Editing a nanobody against a Nocardia SseB domain protein

The surface this nanobody covers is mostly hydrophobic. It joins a pair of aromatic side chains on a helix, nonpolar residues on neighboring strands, and loops rich in glycine and proline. It belongs to an SseB protein N-terminal domain-containing protein from Nocardia. All structures here are predictions, and every change in binding is a computer model's judgment of them, with nothing measured.

Target sequence: MSDTDGRDTLRSEIHAFYAGFGQPEALQAAFRQAALFVPVTDEERVTISHLGGIDWLCAFTSIEEYARFMMTRGYLTEGGIEAEREYRYHTLSGWRLLDYAESRDQPTGVAVDIIGSTPMAFPPEVTE

Starting nanobody: EVQLVESGGGLVQAGGSLRLSCVASGITIGNNMMAWYRQPPGNERDWVATIAGGGTQYADSVKGRFTVSRDNAKNTLYLQMNSLEPEDTATYYCWDFRHMIWGQGTLVTVSS

In silico complex, binder last:
């Protein structure tokens, strides 16, 4: 089977969502089941980006999407590009990302393939 | 320069309706992933709705009452709010995920 970690299914649901055919519940389910590439620090902590007053966990459906993110955000801001730079990541399911996001004191969402052509955000929800 | 400007807020009675507008300038909103958030007085911003391409998604608290849409000819994002309740009182912001920018917000006050 070509979709053992659920990433192809998630990409298909994101595409369907953009095309206007997708069901939000199906997208949510696909996200929760997908094993996503998640950047980590040298101390193996999940990398957090603060944008627009919300903390974002950035996750990726492929190594290509992760590499694109690093090229745009990490290397350009550091003033140079290293051909052999190590890319650190863990593979985490959408469920685990949501659990981690909900455990934080600050509003935290998950952004999937943020630099790609069809990014998808899973924003924080109100807990009242 | 890229700007988002919200409008359409105001005072409305419970059960009433309002339509908010978010006009973009300096960019074409096209199929961009965009969202509406709201900030109740003294609280943090809460997600309300997202549109990406032709797809829409809503927070549970507003499903069936609010509709997000856009008009590309006017470069404008809309939020139609029906059956408003006092708990919907907040400053409403639009957000463009591609450019990572907020508008300045428009205040909605729903009286009982």
């Amino acid at each position: 089977m070509s979709d053992t970690d659920g990433r192809d299914t998630l990409r298909s649901e994101i595409h369907a969502f953009y095309a206007g055919f997708g069901q939000p519940e199906a997208l949510q389910a696909a996200f929760r089941q997908a094993a996503l590439f998640v950047p980590v620090t040298d101390e193996e902590r999940v990398t957090i980006s603060h944008l627009g007053g919300i903390d974002w966990l950035c996750a990726f459906t492929s190594i290509e999407e992760y590499a694109r993110f690093m090229m745009t955000r990490g290397y350009l801001t550091e003033g140079g590009i290293e051909a052999e730079r190590e890319y650190r990541y863990h593979t985490l399911s959408g469920w685990r990302l949501l659990d981690y996001a909900e455990s934080r004191d600050q509003p935290t969402g998950v952004a999937v393939d943020i630099i790609g052509s069809t990014p998808m955000a899973f924003p924080p929800e109100v807990t009242e | 320069e890229v700007q988002l400007v919200e409008s359409g807020g105001g005072l409305v009675q419970a059960g009433g309706s309002l339509r908010l507008s978010c006009v973009a300038s300096g960019i074409t909103i096209g199929n961009n992933m965009m969202a509406w958030y709201r900030q109740p007085p003294g609280n943090e911003r809460d997600w309300v709705a997202t549109i990406a391409g032709g797809g829409t998604q809503y927070a549970d608290s507003v499903k069936g009452r609010f509709t997000v849409s856009r008009d590309n000819a006017k470069n404008t994002l809309y939020l139609q709010m029906n059956s408003l309740e006092p708990e919907d009182t907040a400053t409403y912001y639009c957000w463009d995920f591609r450019h990572m920018i907020w508008g300045q917000g428009t205040l909605v006050t729903v009286s009982s």

Residues are numbered sequentially along each chain, without an antibody numbering scheme. At the start, the nanobody's CDR2 loop lies against the target's Phe17 and Tyr18, and CDR1 meets target residues Pro119 to Ala121. CDR3 reaches the target's Leu51, Trp56 and Ile114, while framework residues add contacts at Gly52, Ile54, Pro107, Pro123 and Val126 of the target. Each round makes one edit to the parent, meaning the best design so far.

Round 1. The edit is glutamine 57 to methionine, in CDR2, where the glutamine rests against the target's Phe17. The variant is predicted to bind more tightly and becomes the parent. Met57 keeps the Phe17 contact and also reaches the target's Pro24. A flexible, nonpolar side chain probably suits these two rings better than an amide, which prefers water or hydrogen-bonding partners.

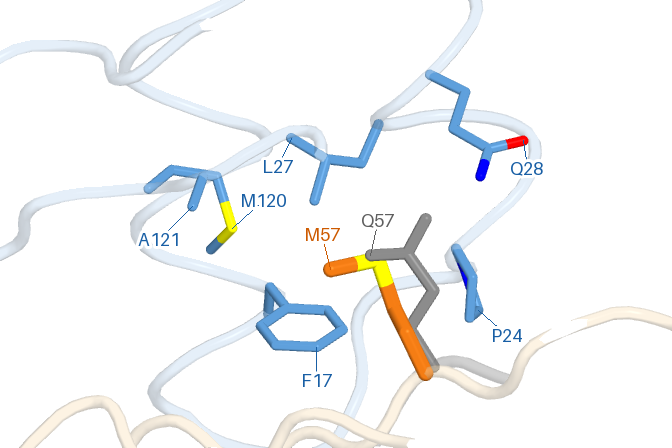
Glutamine 57 to methionine near target Phe17 and Pro24, with the old side chain in gray, the new one in orange and target residues in blue. Each close-up shows one of several predicted models, with close polar atoms joined by dashes; the text counts only contacts that most of the models share.

Round 2. Glycine 55 to tyrosine changes a CDR2 residue whose backbone forms a hydrogen bond with the backbone of the target's Phe17. The design ranks far worse, and the parent stays. No reliable binding arrangement emerges, so there are no new contacts to read. Glycine lets backbones approach closely and adopt unusual angles, and tyrosine may interfere with either.

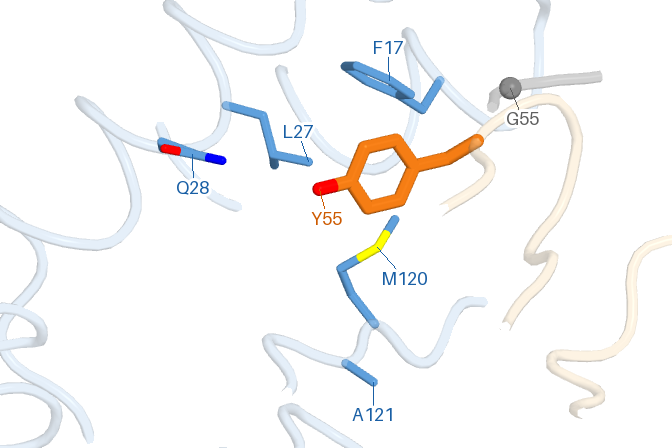
Glycine 55 to tyrosine, with target Phe17, Leu27 and Met120.

Round 3. Alanine 52 of CDR2 sits against the target's Phe17 and Tyr18, and the edit is alanine 52 to aspartate. The change is computed to be unfavorable and is dropped. The nanobody now docks differently, with Asp52 only grazing the target's Ile48. A larger, charged group probably fits poorly where a methyl lay against aromatic rings.

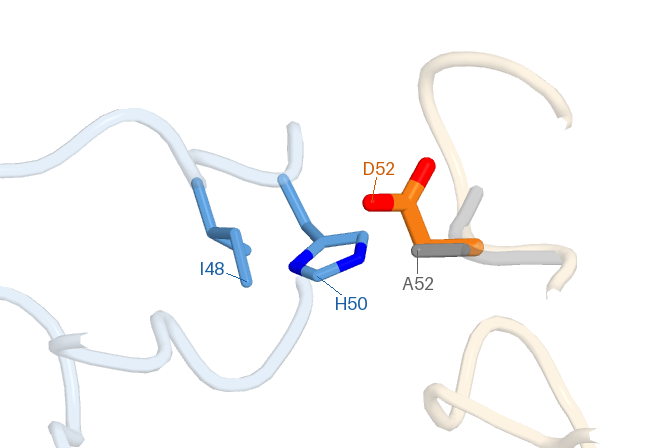
Alanine 52 to aspartate, with the designs superimposed near target Ile48 and His50.

Round 4. Threonine 56 to alanine trims a CDR2 side chain that only brushes the target's Phe17 and Pro24. The ranking is essentially unchanged, so threonine is kept. Alanine makes the same faint contacts, while elsewhere the nanobody's Asp46 loses touch with the target's Val126. The threonine's hydroxyl and methyl appear to contribute little.

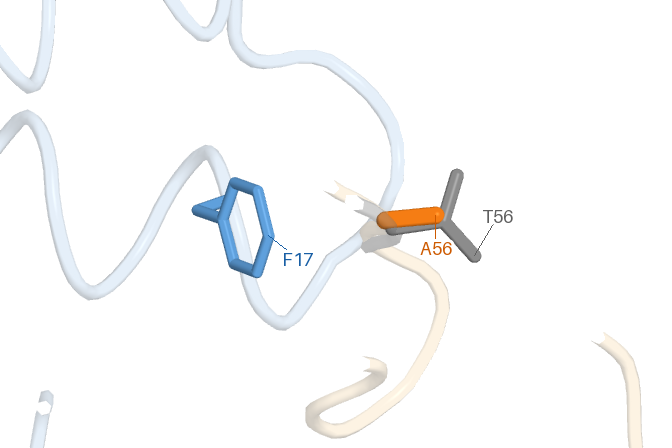
Threonine 56 to alanine beside target Phe17.

Round 5. In CDR3, phenylalanine 97 to methionine replaces a ring that lies against the target's Trp56 and Ala121. Predicted binding is about the same, and the parent stands. Met97 gives up Trp56 but touches target Ala111, Ile114, Pro119, Met120 and Ala121. The nanobody's Trp95 also trades target Gly52 for Ala121. This looks like an even exchange of nonpolar packing, and shows that touching more residues need not improve a design.

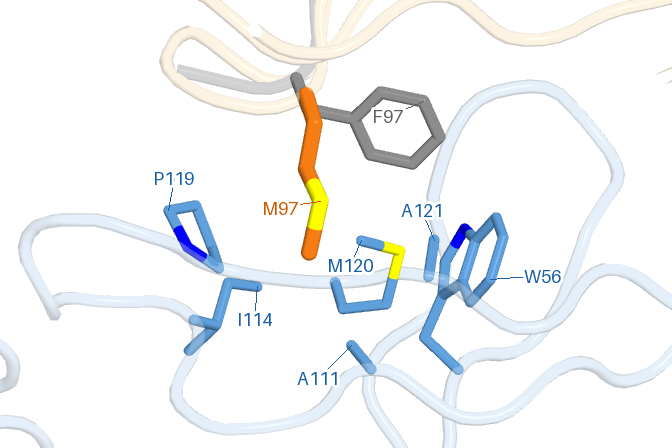
Phenylalanine 97 to methionine among target Trp56, Ile114, Met120 and Ala121.

Round 6. Glycine 53 of CDR2 makes only slight contact with the target's Tyr18. With glycine 53 to leucine, the modelled interface deteriorates sharply, and the edit is discarded. The variant cannot be placed on the target with confidence. So faint an original contact does not explain the loss, though the loop may depend on glycine for its shape.

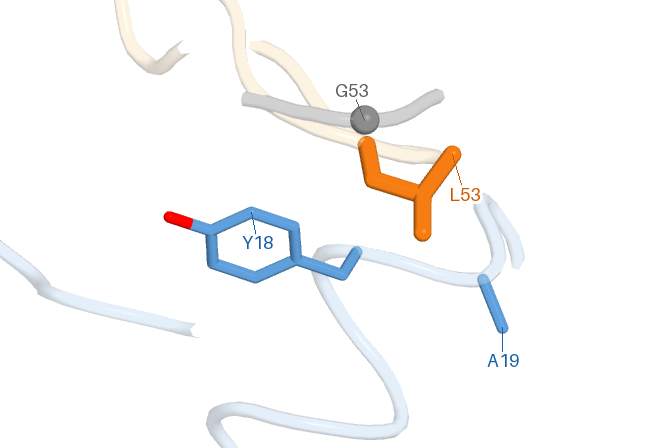
Leucine in place of glycine 53, superimposed on the parent near target Tyr18 and Ala19.

Round 7. Alanine 52 to valine adds two methyl groups to the side chain that meets the target's Phe17 and Tyr18. The variant is predicted to bind far more weakly, so alanine stays. The model finds no convincing complex. Since valine is nonpolar, aspartate's charge cannot be the only difficulty at this position, and limited room is a likely factor.

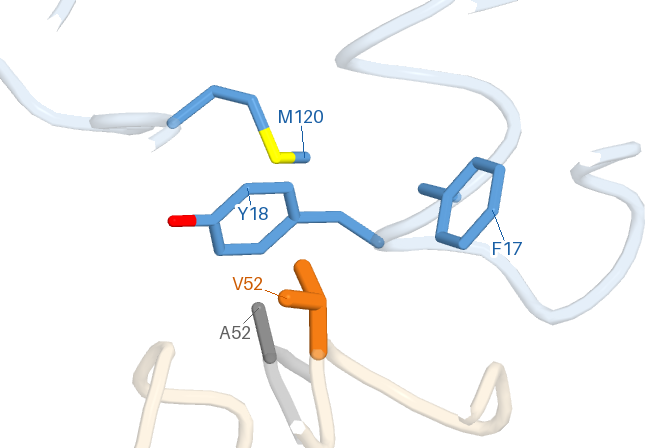
Alanine 52 to valine, with target Phe17, Tyr18 and Met120.

Round 8. Glycine 55 to leucine puts an aliphatic side chain on the residue that hydrogen-bonds to the backbone of target Phe17. This is computed to be strongly unfavorable and is not kept. As with tyrosine, the nanobody's placement becomes uncertain, suggesting a problem that goes beyond an aromatic ring or a hydroxyl.

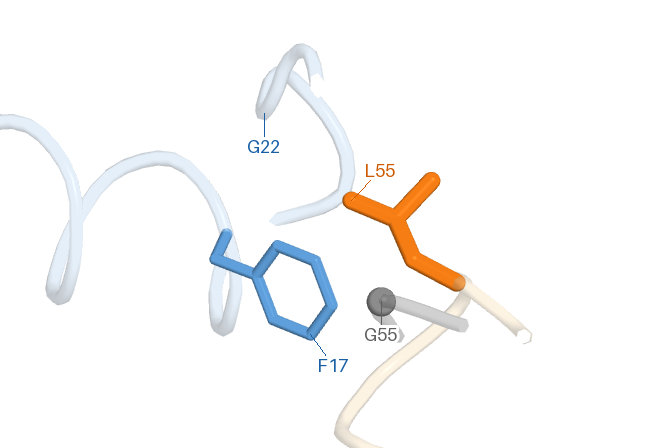
Glycine 55 to leucine near target Phe17 and Gly22.

Round 9. Alanine 52 to tryptophan swaps the methyl against target Phe17 and Tyr18 for a double ring. The design ranks far below the parent, which is retained. No dependable docking is found. Aromatic rings can stack well, but they need space, and a site that appears too tight for valine is unlikely to hold tryptophan.

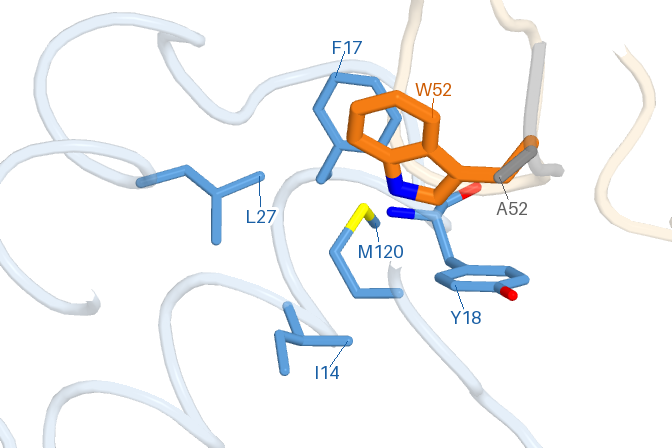
Tryptophan in place of alanine 52, superimposed on the parent near target Phe17, Tyr18 and Met120.

Round 10. The edit is glycine 55 to isoleucine, at the backbone link to the target's Phe17. The modelled interface deteriorates severely, and glycine remains. The complex is too uncertain to interpret. Isoleucine branches right beside the backbone, so it would be an awkward substitute if this position needs either clearance or flexibility.

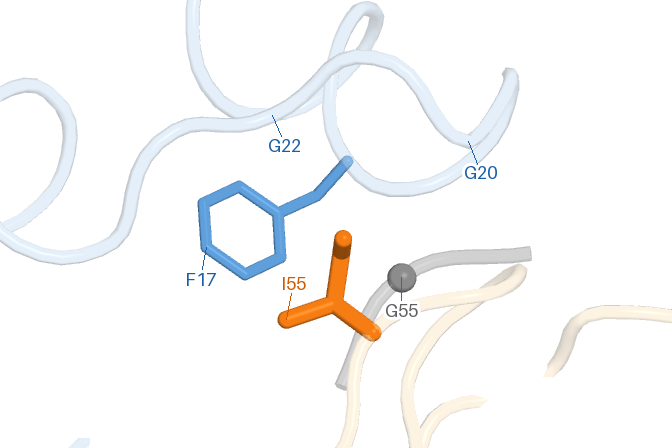
Glycine 55 to isoleucine, with target Phe17, Gly20 and Gly22.

Round 11. Alanine 52 to methionine introduces a long, unbranched side chain where alanine meets target Phe17 and Tyr18. Binding is predicted to be much weaker, and the edit is set aside. There is no trustworthy arrangement to inspect. Methionine can bend around obstacles, so the result suggests that volume itself is the limit.

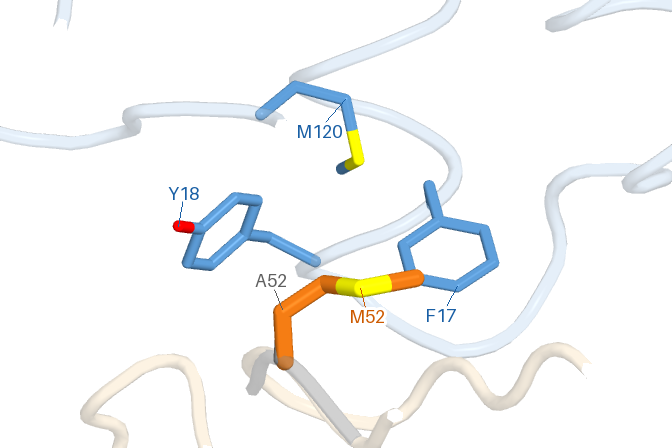
Methionine in place of alanine 52, superimposed on the parent beside target Phe17, Tyr18 and Met120.

Round 12. Alanine 52 to asparagine exchanges the methyl touching target Phe17 and Tyr18 for a neutral, polar side chain. It ranks far worse, leaving the parent in place, and yields no credible complex. Charged, polar and nonpolar replacements have all lost ground here. Each is larger than alanine, which makes crowding the simplest inference.

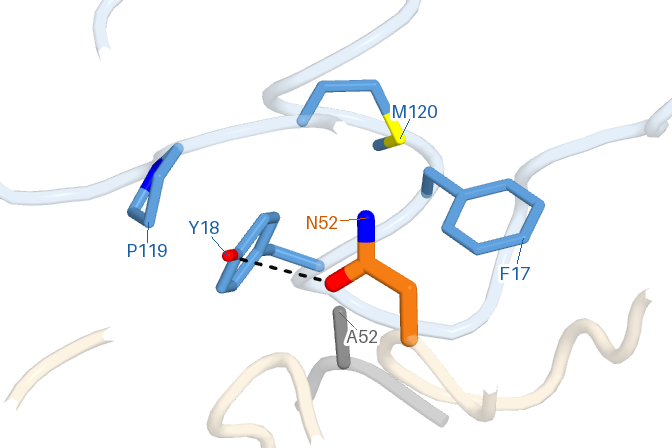
Alanine 52 to asparagine among target Phe17, Tyr18, Pro119 and Met120.

Round 13. Glycine 54 of CDR2 shares a backbone hydrogen bond with the target's Tyr18, and the edit is glycine 54 to aspartate. The change is computed to be roughly neutral and is not carried forward. Asp54 preserves the bond and adds no contact. Its side chain probably points toward solvent, where a charge costs little.

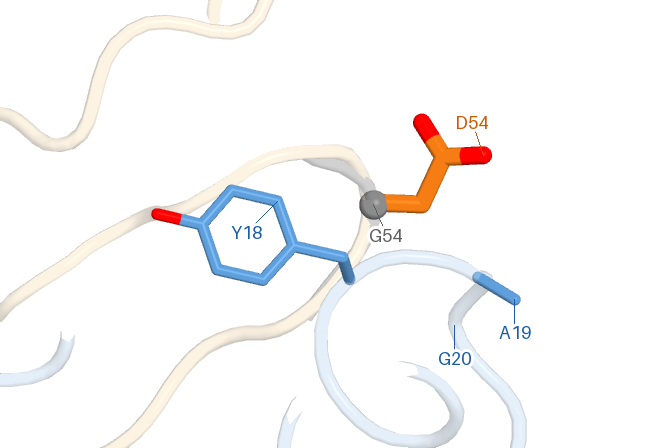
Glycine 54 to aspartate beside target Tyr18, Ala19 and Gly20.

Round 14. Glycine 54 to valine places a branched, nonpolar group at that same backbone link to target Tyr18. The variant ranks about level with the parent, which is kept. The hydrogen bond survives, and Val54 also touches the target's Ala19, to no clear benefit. Unlike the glycines on either side, this position seems to have room for a side chain.

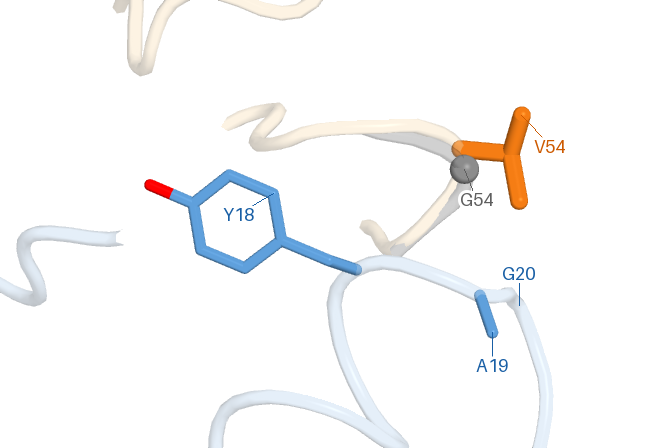
Glycine 54 to valine beside target Tyr18, Ala19 and Gly20.

Round 15. In CDR1, methionine 33 to proline replaces the residue lying along the target's Pro119, Met120 and Ala121. This is computed to be highly unfavorable, so methionine stays. The model no longer settles on a binding position. Proline shortens the side chain, restricts the backbone and removes its amide hydrogen, and any of these could be responsible.

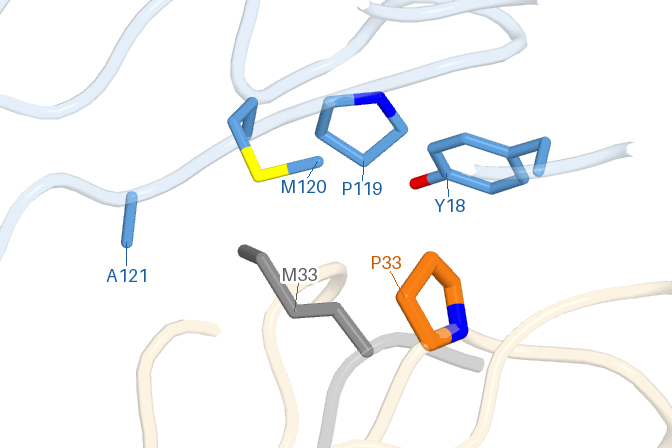
Methionine 33 to proline, with target Pro119, Met120 and Ala121.

Round 16. Methionine 100 to isoleucine alters a CDR3 residue that, in the current parent, touches the target's Leu51 and Arg73. The modelled interface improves, and this design becomes the parent. Ile100 keeps Leu51 and no longer reaches Arg73. The contacts alone do not explain the gain, although a stiffer hydrophobic side chain may give up less freedom when it settles against leucine.

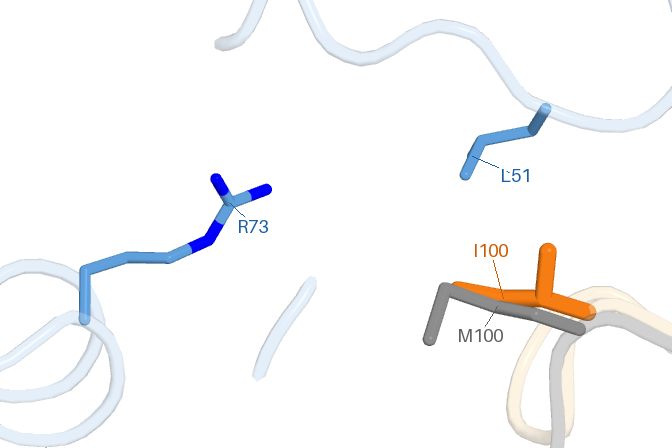
Methionine 100 to isoleucine near target Leu51 and Arg73.

Round 17. Glycine 55 to phenylalanine adds a nonpolar ring to the residue bonded to the backbone of target Phe17. The variant is predicted to bind far more weakly and is dropped. Its position on the target is unresolved, as with tyrosine, leucine and isoleucine. All are bulky, so these results cannot separate a lack of space from a need for glycine's backbone angles.

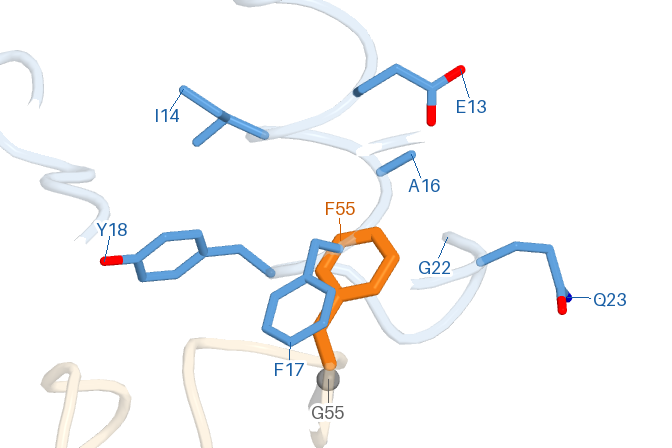
Phenylalanine in place of glycine 55, superimposed on the parent near target Phe17, Tyr18 and Gly22.

Round 18. Glycine 53 to glutamate puts a charged side chain on the CDR2 residue that skims the target's Tyr18. The design ranks much worse, and the parent is unchanged. No well-defined complex is predicted. Glutamate and leucine differ greatly in polarity yet fare alike, which points to added bulk or altered loop shape.

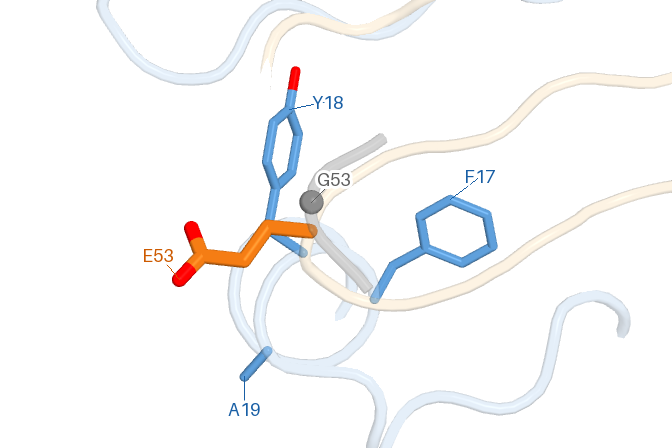
Glutamate in place of glycine 53, superimposed on the parent near target Phe17, Tyr18 and Ala19.

The best design overall comes from round 16 and carries glutamine 57 to methionine and methionine 100 to isoleucine. It ranks far better than the starting nanobody, and its predicted interface is moderately confident.

Final nanobody: EVQLVESGGGLVQAGGSLRLSCVASGITIGNNMMAWYRQPPGNERDWVATIAGGGTMYADSVKGRFTVSRDNAKNTLYLQMNSLEPEDTATYYCWDFRHIIWGQGTLVTVSS

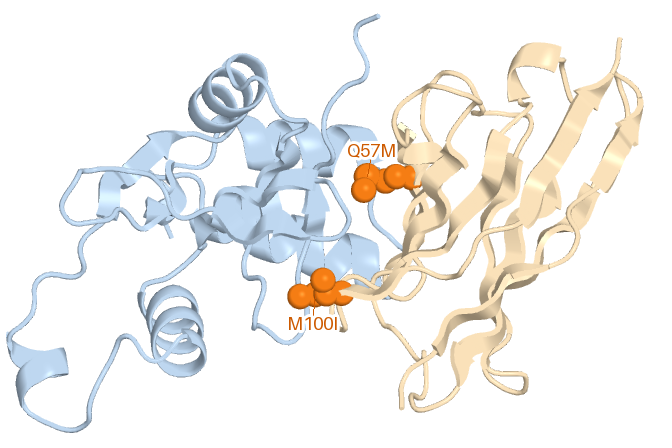
The final complex, with the target in pale blue, the nanobody in pale orange and the side chains that differ from the start as orange spheres.

For this target, the predictions favor a compact CDR2 held close to Phe17 and Tyr18. In the nanobody, that means alanine at 52 and glycine at 53 and 55, with backbone hydrogen bonds from 54 and 55. Position 54 accepts aspartate or valine, and 56 accepts alanine, without gain.

Around that loop, the predictions favor nonpolar side chains: methionine at 57 against the target's Phe17 and Pro24, isoleucine at 100 against its Leu51, and phenylalanine or methionine at 97 near its Ala121. The nanobody's Met33 covers target Pro119 to Ala121. Its Tyr37, Asp46, Trp47 and Trp95 also contact the target, while its Arg98 and Trp102 hydrogen-bond to the backbones of target Gly116 and Gly52, though none of these six was varied. The edits to avoid, by these predictions, are proline at 33 and added bulk at 52, 53 or 55, even when that bulk is hydrophobic.